The surface this nanobody covers on 4-carboxymuconolactone decarboxylase, an enzyme from Gammaproteobacteria, is made of several helical segments and the loops beside them. All the structures and outcomes that follow are computed predictions, not measurements.

Target sequence: MSEKTYDSGLAIRHAMFGEEVTDRQIADASPFTRPIQDLVTEQCFGEVWSRPGLDRKTRSLATLCMLIGMGRSHELAIHVKGAVANGVTAQELSELMRHAAVYCGVPAAVGAAYTTDAALRELGISFGEGQA

Starting nanobody: EVQLQASGGGFVQPGGSLRLSCAASGSTAGINFIGWFRQAPGKEREFVSAIQLAPGGFSYYADSVKGRFTISRDNSKNTVYLQMNSLRAEDTATYYCAPFDVMSRRALYDYWGQGTQVTVSS

Modelled complex:
Amino acid sequence: MSEKTYDSGLAIRHAMFGEEVTDRQIADASPFTRPIQDLVTEQCFGEVWSRPGLDRKTRSLATLCMLIGMGRSHELAIHVKGAVANGVTAQELSELMRHAAVYCGVPAAVGAAYTTDAALRELGISFGEGQA
Amino acid sequence: EVQLQASGGGFVQPGGSLRLSCAASGSTAGINFIGWFRQAPGKEREFVSAIQLAPGGFSYYADSVKGRFTISRDNSKNTVYLQMNSLRAEDTATYYCAPFDVMSRRALYDYWGQGTQVTVSS
């Protein structure tokens, strides 16, 4: 169970955040940070993200909303990239920013929009005319 | 399981244009992107361009083709197009389409159908 759960979680992390980035984070874990790094892979991704009751795209949208509301801009940038990997589009991200303005407040939504834009640019996405 | 068929290759002079088609049949469940890849003789297969399978979806281009190639999708058909303009001799290759993994910039599966040959020569 737990080895299969860990491997499943690692596969999800690779798909969402990239193999190189993920493996570096795991390799850089110290004896102090390794237990939480293992918990993230096994329990967050292997036990929760793997569940069929919400698909990964829906889970990404929910995660982005929670991170916007908590003001976690660093984690938001990471999860925007994961959301794109899970099939979230520019239009859906734009709608999410509008939604966040109503429920999290305009300053949080503005911050989220700029963080989201930067993360999309890091993925090498071209925003052509009419893309958003 | 999805089946992808590339077509539209040919001979063209430098500076010319070609439009490749990637027709999809079967199920696209779990596939978010379709990408174009190319392989010249004696070289490794390389990424060319990819498009997200959704209305208003993202497009990606390798640096070597930006501004010259345009990827598009026909929403009424299961077909992805690669419009190749300002073709150069170095664009000569067999072109393949495959499900694409945006995080690795590689094909999602290690399965390649027949490609379509593009030859750019004077």
């Amino acid at each position: 169970m737990s080895e299969k759960t860990y491997d499943s979680g690692l596969a999800i992390r690779h798909a969402m955040f990239g193999e190189e980035v993920t493996d570096r984070q795991i390799a850089d874990a110290s004896p102090f940070t390794r237990p939480i790094q293992d918990l993230v892979t096994e329990q967050c991704f292997g036990e929760v993200w793997s569940r069929p009751g919400l698909d990964r795209k829906t889970r990404s949208l929910a995660t982005l909303c929670m991170l916007i509301g908590m003001g976690r801009s660093h984690e938001l940038a990471i999860h925007v990239k994961g959301a794109v990997a899970n099939g979230v589009t520019a239009q859906e991200l734009s709608e999410l920013m509008r939604h966040a303005a109503v429920y999290c407040g305009v300053p949080a939504a503005v911050g989220a929009a700029y963080t989201t834009d930067a993360a999309l640019r890091e993925l090498g996405i071209s925003f052509g005319e009419g893309q958003a | 399981e999805v089946q992808l068929q590339a077509s539209g290759g040919g001979f063209v002079q430098p500076g010319g244009s070609l439009r490749l088609s990637c027709a999809a049949s079967g199920s696209t469940a779990g596939i978010n992107f379709i990408g174009w890849f190319r392989q010249a003789p004696g070289k490794e297969r390389e990424f060319v361009s990819a498009i997200q399978l959704a209305p208003g979806g993202f497009s990606y281009y390798a640096d070597s083709v930006k501004g010259r190639f345009t990827i598009s999708r026909d929403n009424s058909k299961n077909t992805v197009y690669l419009q190749m303009n300002s073709l150069r001799a170095e664009d000569t290759a067999t072109y393949y389409c495959a499900p694409f993994d945006v995080m690795s910039r590689r094909a999602l599966y290690d399965y390649w159908g027949q490609g379509t040959q593009v030859t750019v020569s004077s």

Numbering runs sequentially along each chain, with no antibody scheme applied, and every swap is in the binder. The starting design does not settle into a reliable position on the target, so we cannot say what its residues touch.

The first mutant is A54->P, which puts a rigid ring in place of a small CDR2 side chain. It is predicted to be damaging. The binder's position remains uncertain, leaving no contacts to explain why.

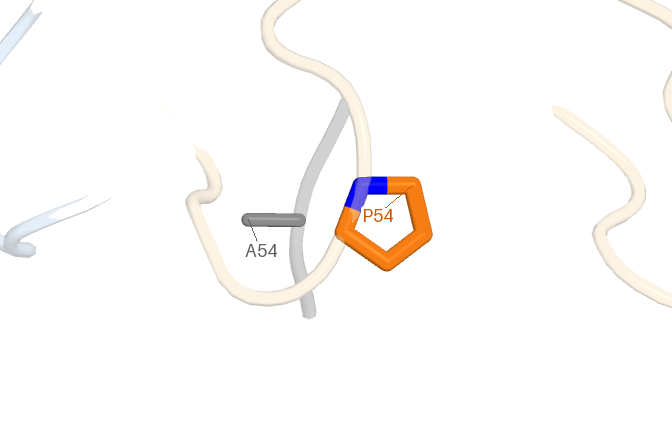
A54->P, with the old binder overlaid on the new pose and no target residue near enough to draw; in the close-ups, old side chains are gray, new ones orange and target residues blue. The close-ups each come from a single predicted structure, whose polar contacts are dashed; the text goes by what most predictions agree on, which may be fewer bonds.

Next, N32->S and F33->T in CDR1, Q52->T in CDR2 and M103->A in CDR3 shrink side chains in all three loops. The prediction is that this is damaging. No dependable pose emerges, and the swaps cannot be judged separately.

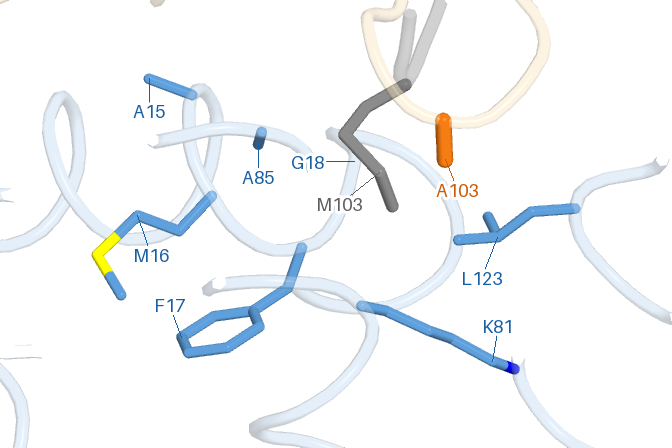
M103->A with target residues A15, M16, F17, G18, K81, A85 and L123.

Q52->S shortens a polar CDR2 side chain, while V102->W adds a large aromatic ring to CDR3. The pair is predicted to be damaging, and the interface stays undefined.

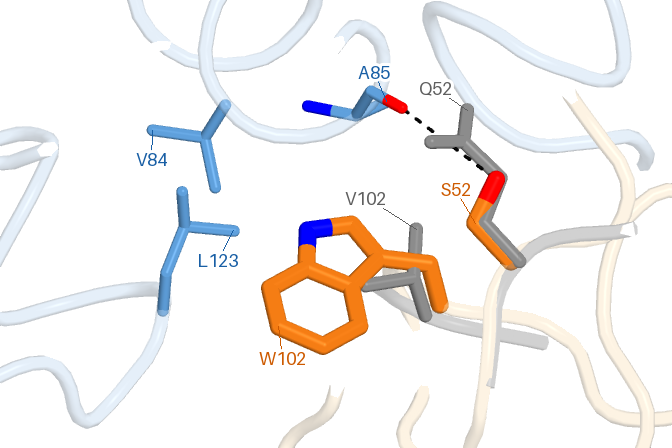
V102->W and Q52->S with target V84, A85 and L123, the old binder overlaid on the new pose.

F33->A removes the aromatic ring from CDR1 of the starting design. This too is predicted to be damaging, with no trustworthy contacts to supply a reason.

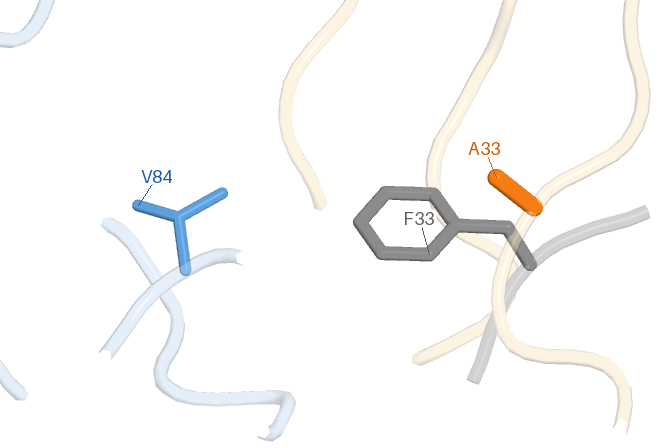
F33->A beside target V84.

G57->L replaces a flexible CDR2 glycine with a branched hydrophobic residue. The predicted effect is damaging, and the binder still has no definite position.

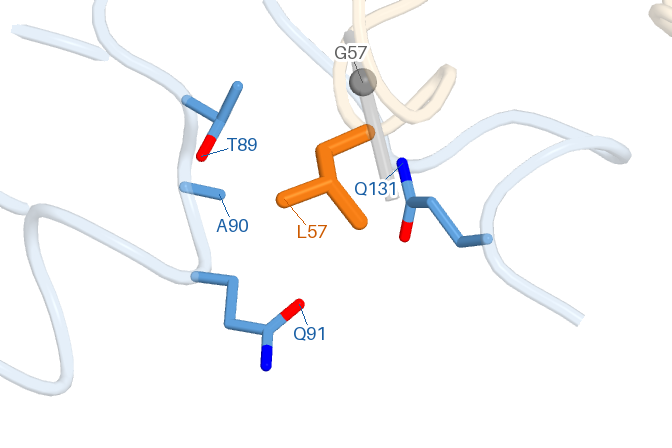
G57->L with target T89, A90, Q91 and Q131.

F33->N exchanges the CDR1 ring for a small polar amide. This swap is predicted to be tolerated, doing about as well as the start, which remains the best design so far. With neither pose reliable, we cannot tell why asparagine fares differently from alanine.

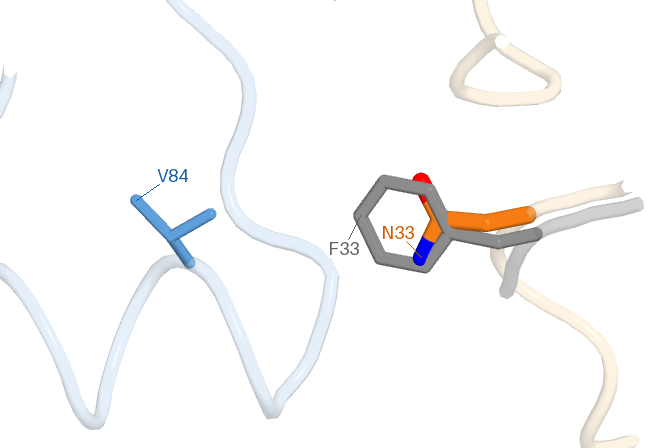
F33->N beside target V84.

N32->T puts a branched hydroxyl side chain into CDR1, and Q52->G removes a side chain from CDR2. Together they are predicted to be damaging, again without a credible pose.

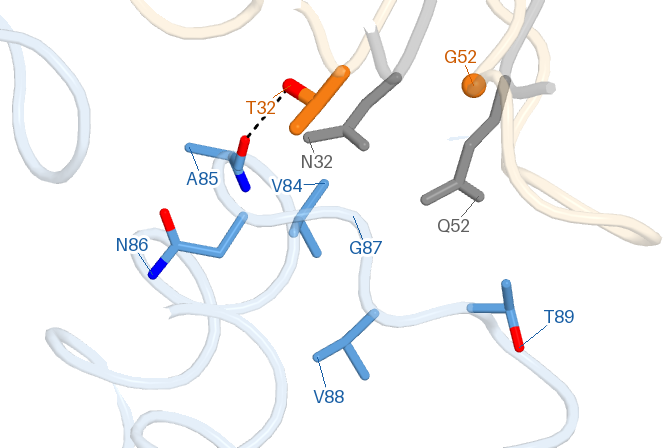
N32->T and Q52->G with the target stretch from V84 to T89.

Another mutant combines N32->Y in CDR1, G56->H and S59->Q in CDR2, and the charge reversal D101->K in CDR3. The set is predicted to be damaging, and the unresolved interface singles out no cause.

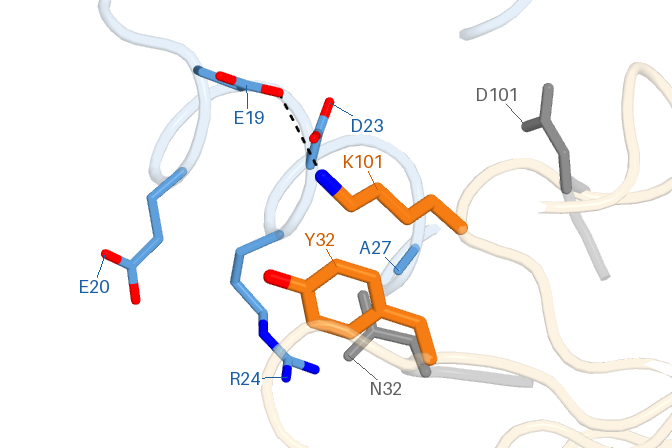
N32->Y and D101->K with target E19, E20, D23, R24 and A27, the old binder overlaid on the new pose.

A54->V, F58->I and S59->T bring branched side chains into CDR2, alongside V102->L in CDR3. These swaps are also predicted to be damaging, and the placement stays ambiguous.

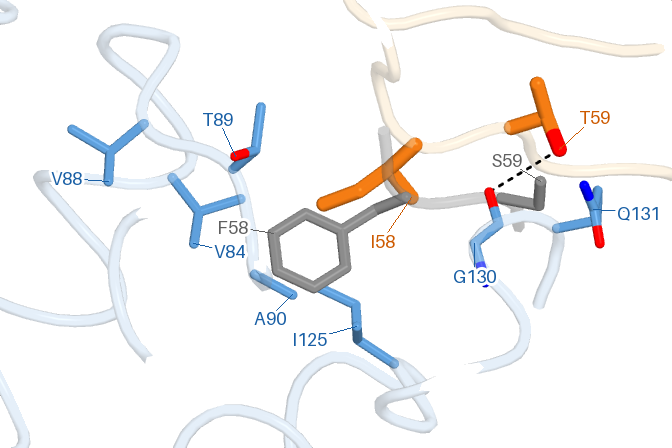
F58->I and S59->T with target V84, V88, T89, A90, I125, G130 and Q131.

F58->D turns a CDR2 aromatic, whose contacts are unknown, into a short acid. It is predicted to be advantageous and gives the new best design so far. The binder now takes a defined position, with its D58 resting against target A90 and hydrogen bonding to that residue's backbone. A carboxylate can accept a bond from a backbone NH, which may help fix the loop in place.

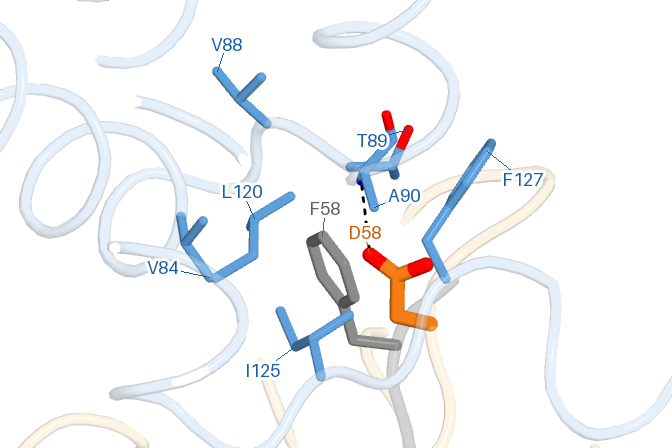
F58->D with target V84, V88, T89, A90, L120, I125 and F127.

On that background, S104->Q lengthens a CDR3 residue that has no consistent contact with the target. The swap is predicted to be tolerated, with no real change, and is not kept. Binder Q104 lies against target E19, and binder R106 gains a salt bridge to the same glutamate, but binder M103 loses contact with target G18. The gains and the loss may offset each other.

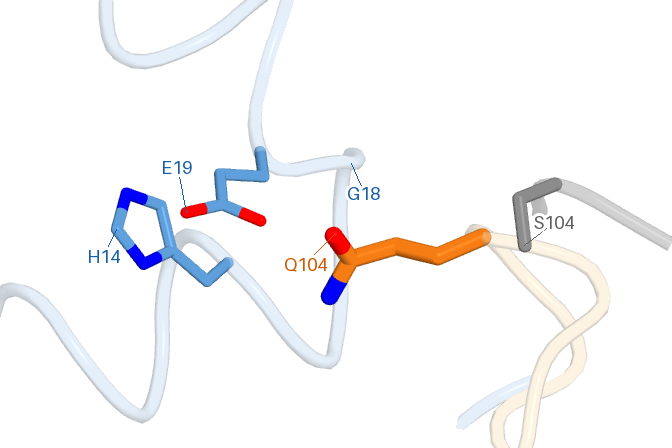
S104->Q with target H14, G18 and E19.

D58->F restores the CDR2 ring in place of the aspartate bonded to target A90, while R105->G removes a CDR3 arginine that hydrogen bonds to the backbone of target L123. The combination is predicted to be advantageous and is carried forward. The binder shifts, its F58 nestles against target V84, T89, A90 and L120, and its framework Y60 reaches target G124. Binder G105 only grazes target F127 and A132.

This design differs from the start solely at position 105, so replacing that arginine is enough to give a defined pose. Perhaps its long side chain hindered the arrangement in which F58 covers this largely hydrophobic patch.

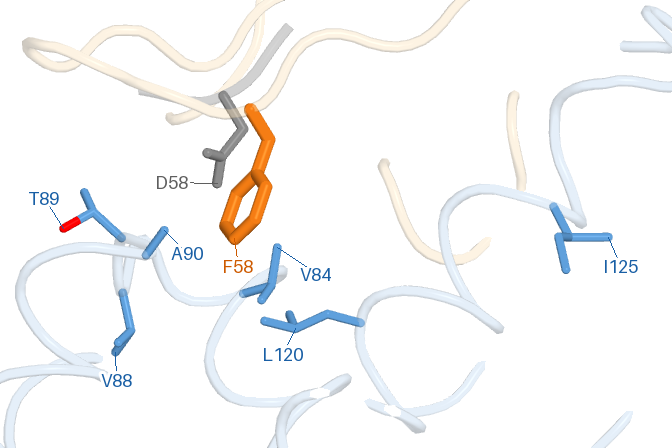
D58->F with target V84, V88, T89, A90, L120 and I125.

F58->Y adds a hydroxyl to the ring lying on target V84, T89, A90 and L120. The prediction is that it is damaging, and the defined pose is lost. A polar tip may be awkward on this patch, although there are no reliable contacts to confirm that.

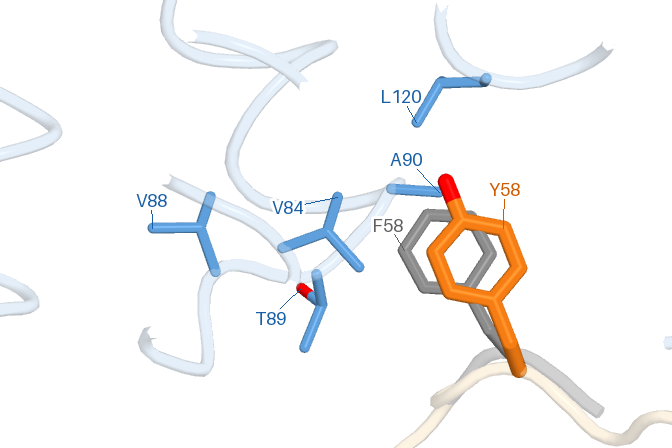
F58->Y with target V84, V88, T89, A90 and L120.

Back on the F58, G105 design, A54->P and P55->E move the CDR2 proline by one position, while S104->Q and G105->K lengthen CDR3 side chains. Beforehand, binder A54 brushes target T89, G105 brushes target F127 and A132, and P55 and S104 have no lasting contacts. The mutant is predicted to be strongly advantageous and becomes the best design so far.

Binder P54 now packs against target T89, which E55 touches lightly. Binder Q104 lies on target G18 and E19 and hydrogen bonds to the backbones of H14 and E19. Binder K105 bonds to target S126 and lies along S126 and F127. Meanwhile, binder Q52 trades contact with target T89 for G87 and gains a bond to the V84 backbone, and binder M103 leaves target A85.

The longer CDR3 side chains plausibly help by tying the loop to two separate target segments. No single swap can take the credit, however, and neither A54->P nor S104->Q helped alone on earlier backgrounds.

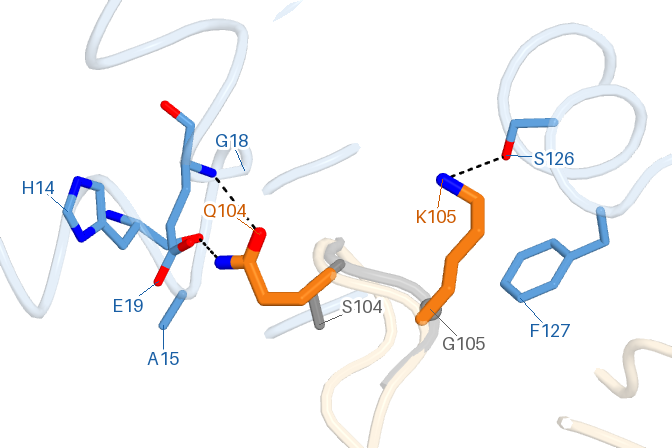
S104->Q and G105->K with target H14, A15, G18, E19, S126 and F127.

The next mutant has A29->S in CDR1 with M103->I, K105->R and L108->A in CDR3. Binder A29 and L108 make no steady contacts, M103 sits against target A15, M16, F17 and K81, and K105 engages target S126 and F127. The predicted result is severely damaging.

S29 and A108 likewise find no partner, while I103 exchanges target A15 for A85. R105 bonds to the backbone of target L123, as it did in the D58 design. The binder shifts, and despite new CDR2 contacts with target T89, I125 and G128, its framework F47 and Y60 both lose target F127, with Y60 also leaving L123. That fits the idea that arginine at 105 favors a poorer arrangement, though the other swaps may contribute.

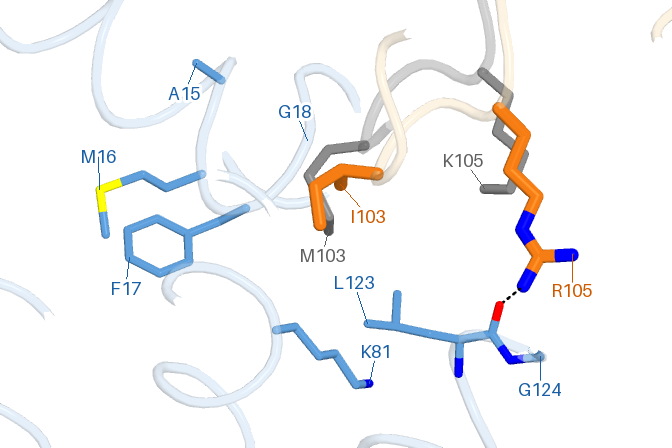
M103->I and K105->R with target A15, M16, F17, G18, K81, L123 and G124.

Again from the best design so far, F58->Y alters the ring on target V84, T89, A90 and L120, and R106->H replaces the CDR3 arginine paired with target E19. The two are predicted to be damaging. Y58 keeps the packing and adds a hydrogen bond to the A90 backbone, so the hydroxyl can fit here. H106, shorter and usually uncharged, makes no stable contact, and binder Q104 loses both backbone bonds, though it now leans on target H14. A weaker hold around E19 is a likely cause, but tyrosine also did poorly on its own.

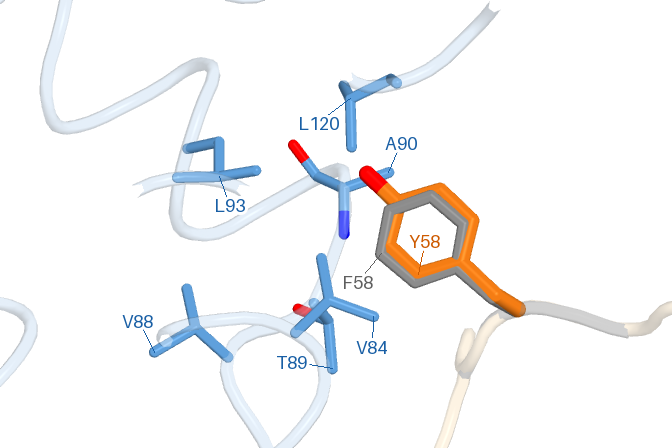
F58->Y with target V84, V88, T89, A90, L93 and L120.

Q52->N shortens by one methylene the CDR2 side chain that bonds to the backbones of target V84 and V88 and rests on G87. It is predicted to be severely damaging, and no reliable pose survives. The amide group is unchanged, so reach is probably what matters.

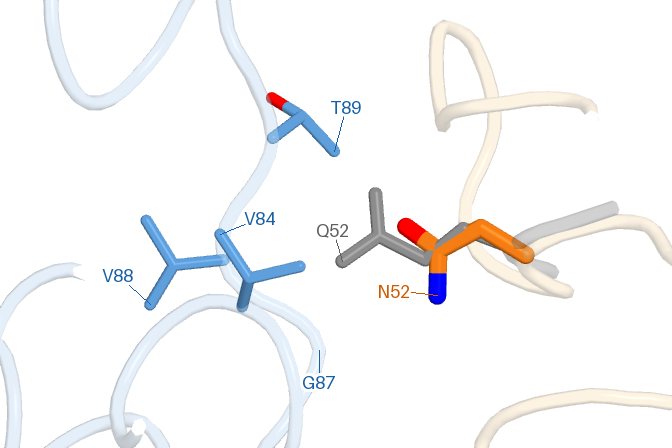
Q52->N with target V84, G87, V88 and T89.

P54->A removes the CDR2 proline that lies against target T89, and S59->D puts a charge on a CDR2 residue with no persistent contact. This pair is predicted to be highly damaging. A54 only skims T89, D59 makes a backbone-to-backbone bond with target S126, and the binder moves. Binder N32 and G56 gain bonds to the backbones of target V84 and A90, respectively, and Q52 touches T89. However, Q52 loses its own V84 bond, N32 leaves target G87, and F47 leaves target F127. The new contacts apparently do not make up for those lost, and either swap could be responsible.

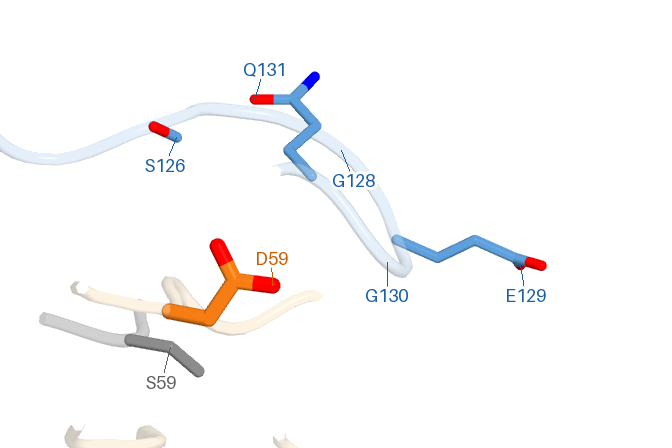
S59->D with target S126, G128, E129, G130 and Q131.

The best design overall therefore carries A54->P, P55->E, S104->Q and R105->K relative to the start. It is predicted to be far better than the starting nanobody and has a confidently modelled interface.

Final nanobody: EVQLQASGGGFVQPGGSLRLSCAASGSTAGINFIGWFRQAPGKEREFVSAIQLPEGGFSYYADSVKGRFTISRDNSKNTVYLQMNSLRAEDTATYYCAPFDVMQKRALYDYWGQGTQVTVSS

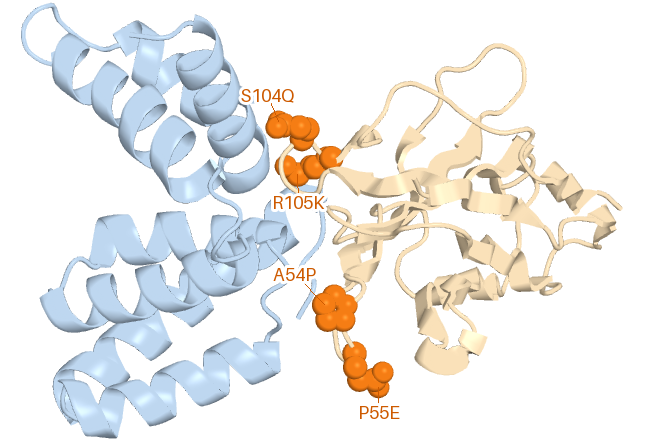
The whole final complex, with the target pale blue, the binder pale orange and the side chains that differ from the start shown as orange spheres.

The predictions favor a binder that holds three parts of this target together. At the helix end and loop from target V84 to A90, they favor glutamine at binder 52, long enough to bond to the backbone, and phenylalanine at 58 on the hydrophobic patch that includes target L120. Binder N32 bonds to the target A85 backbone, with F33 on V84 and P54 on T89. Around target H14 to E19, the favored design offers a flexible hydrophobic methionine at 103, a hydrogen-bonding glutamine at 104 and a positive arginine at 106. At target S126 and F127, it uses lysine at 105 and surrounds the target's ring with binder F47, Y60, F100 and V102. The support for most of these positions comes from modelled contacts or grouped swaps.

The predictions argue most directly against shortening Q52, tyrosine at 58 and arginine at 105. They also disfavor combinations that give up the salt bridge to target E19 or pull the framework off target F127, even when new hydrogen bonds appear elsewhere.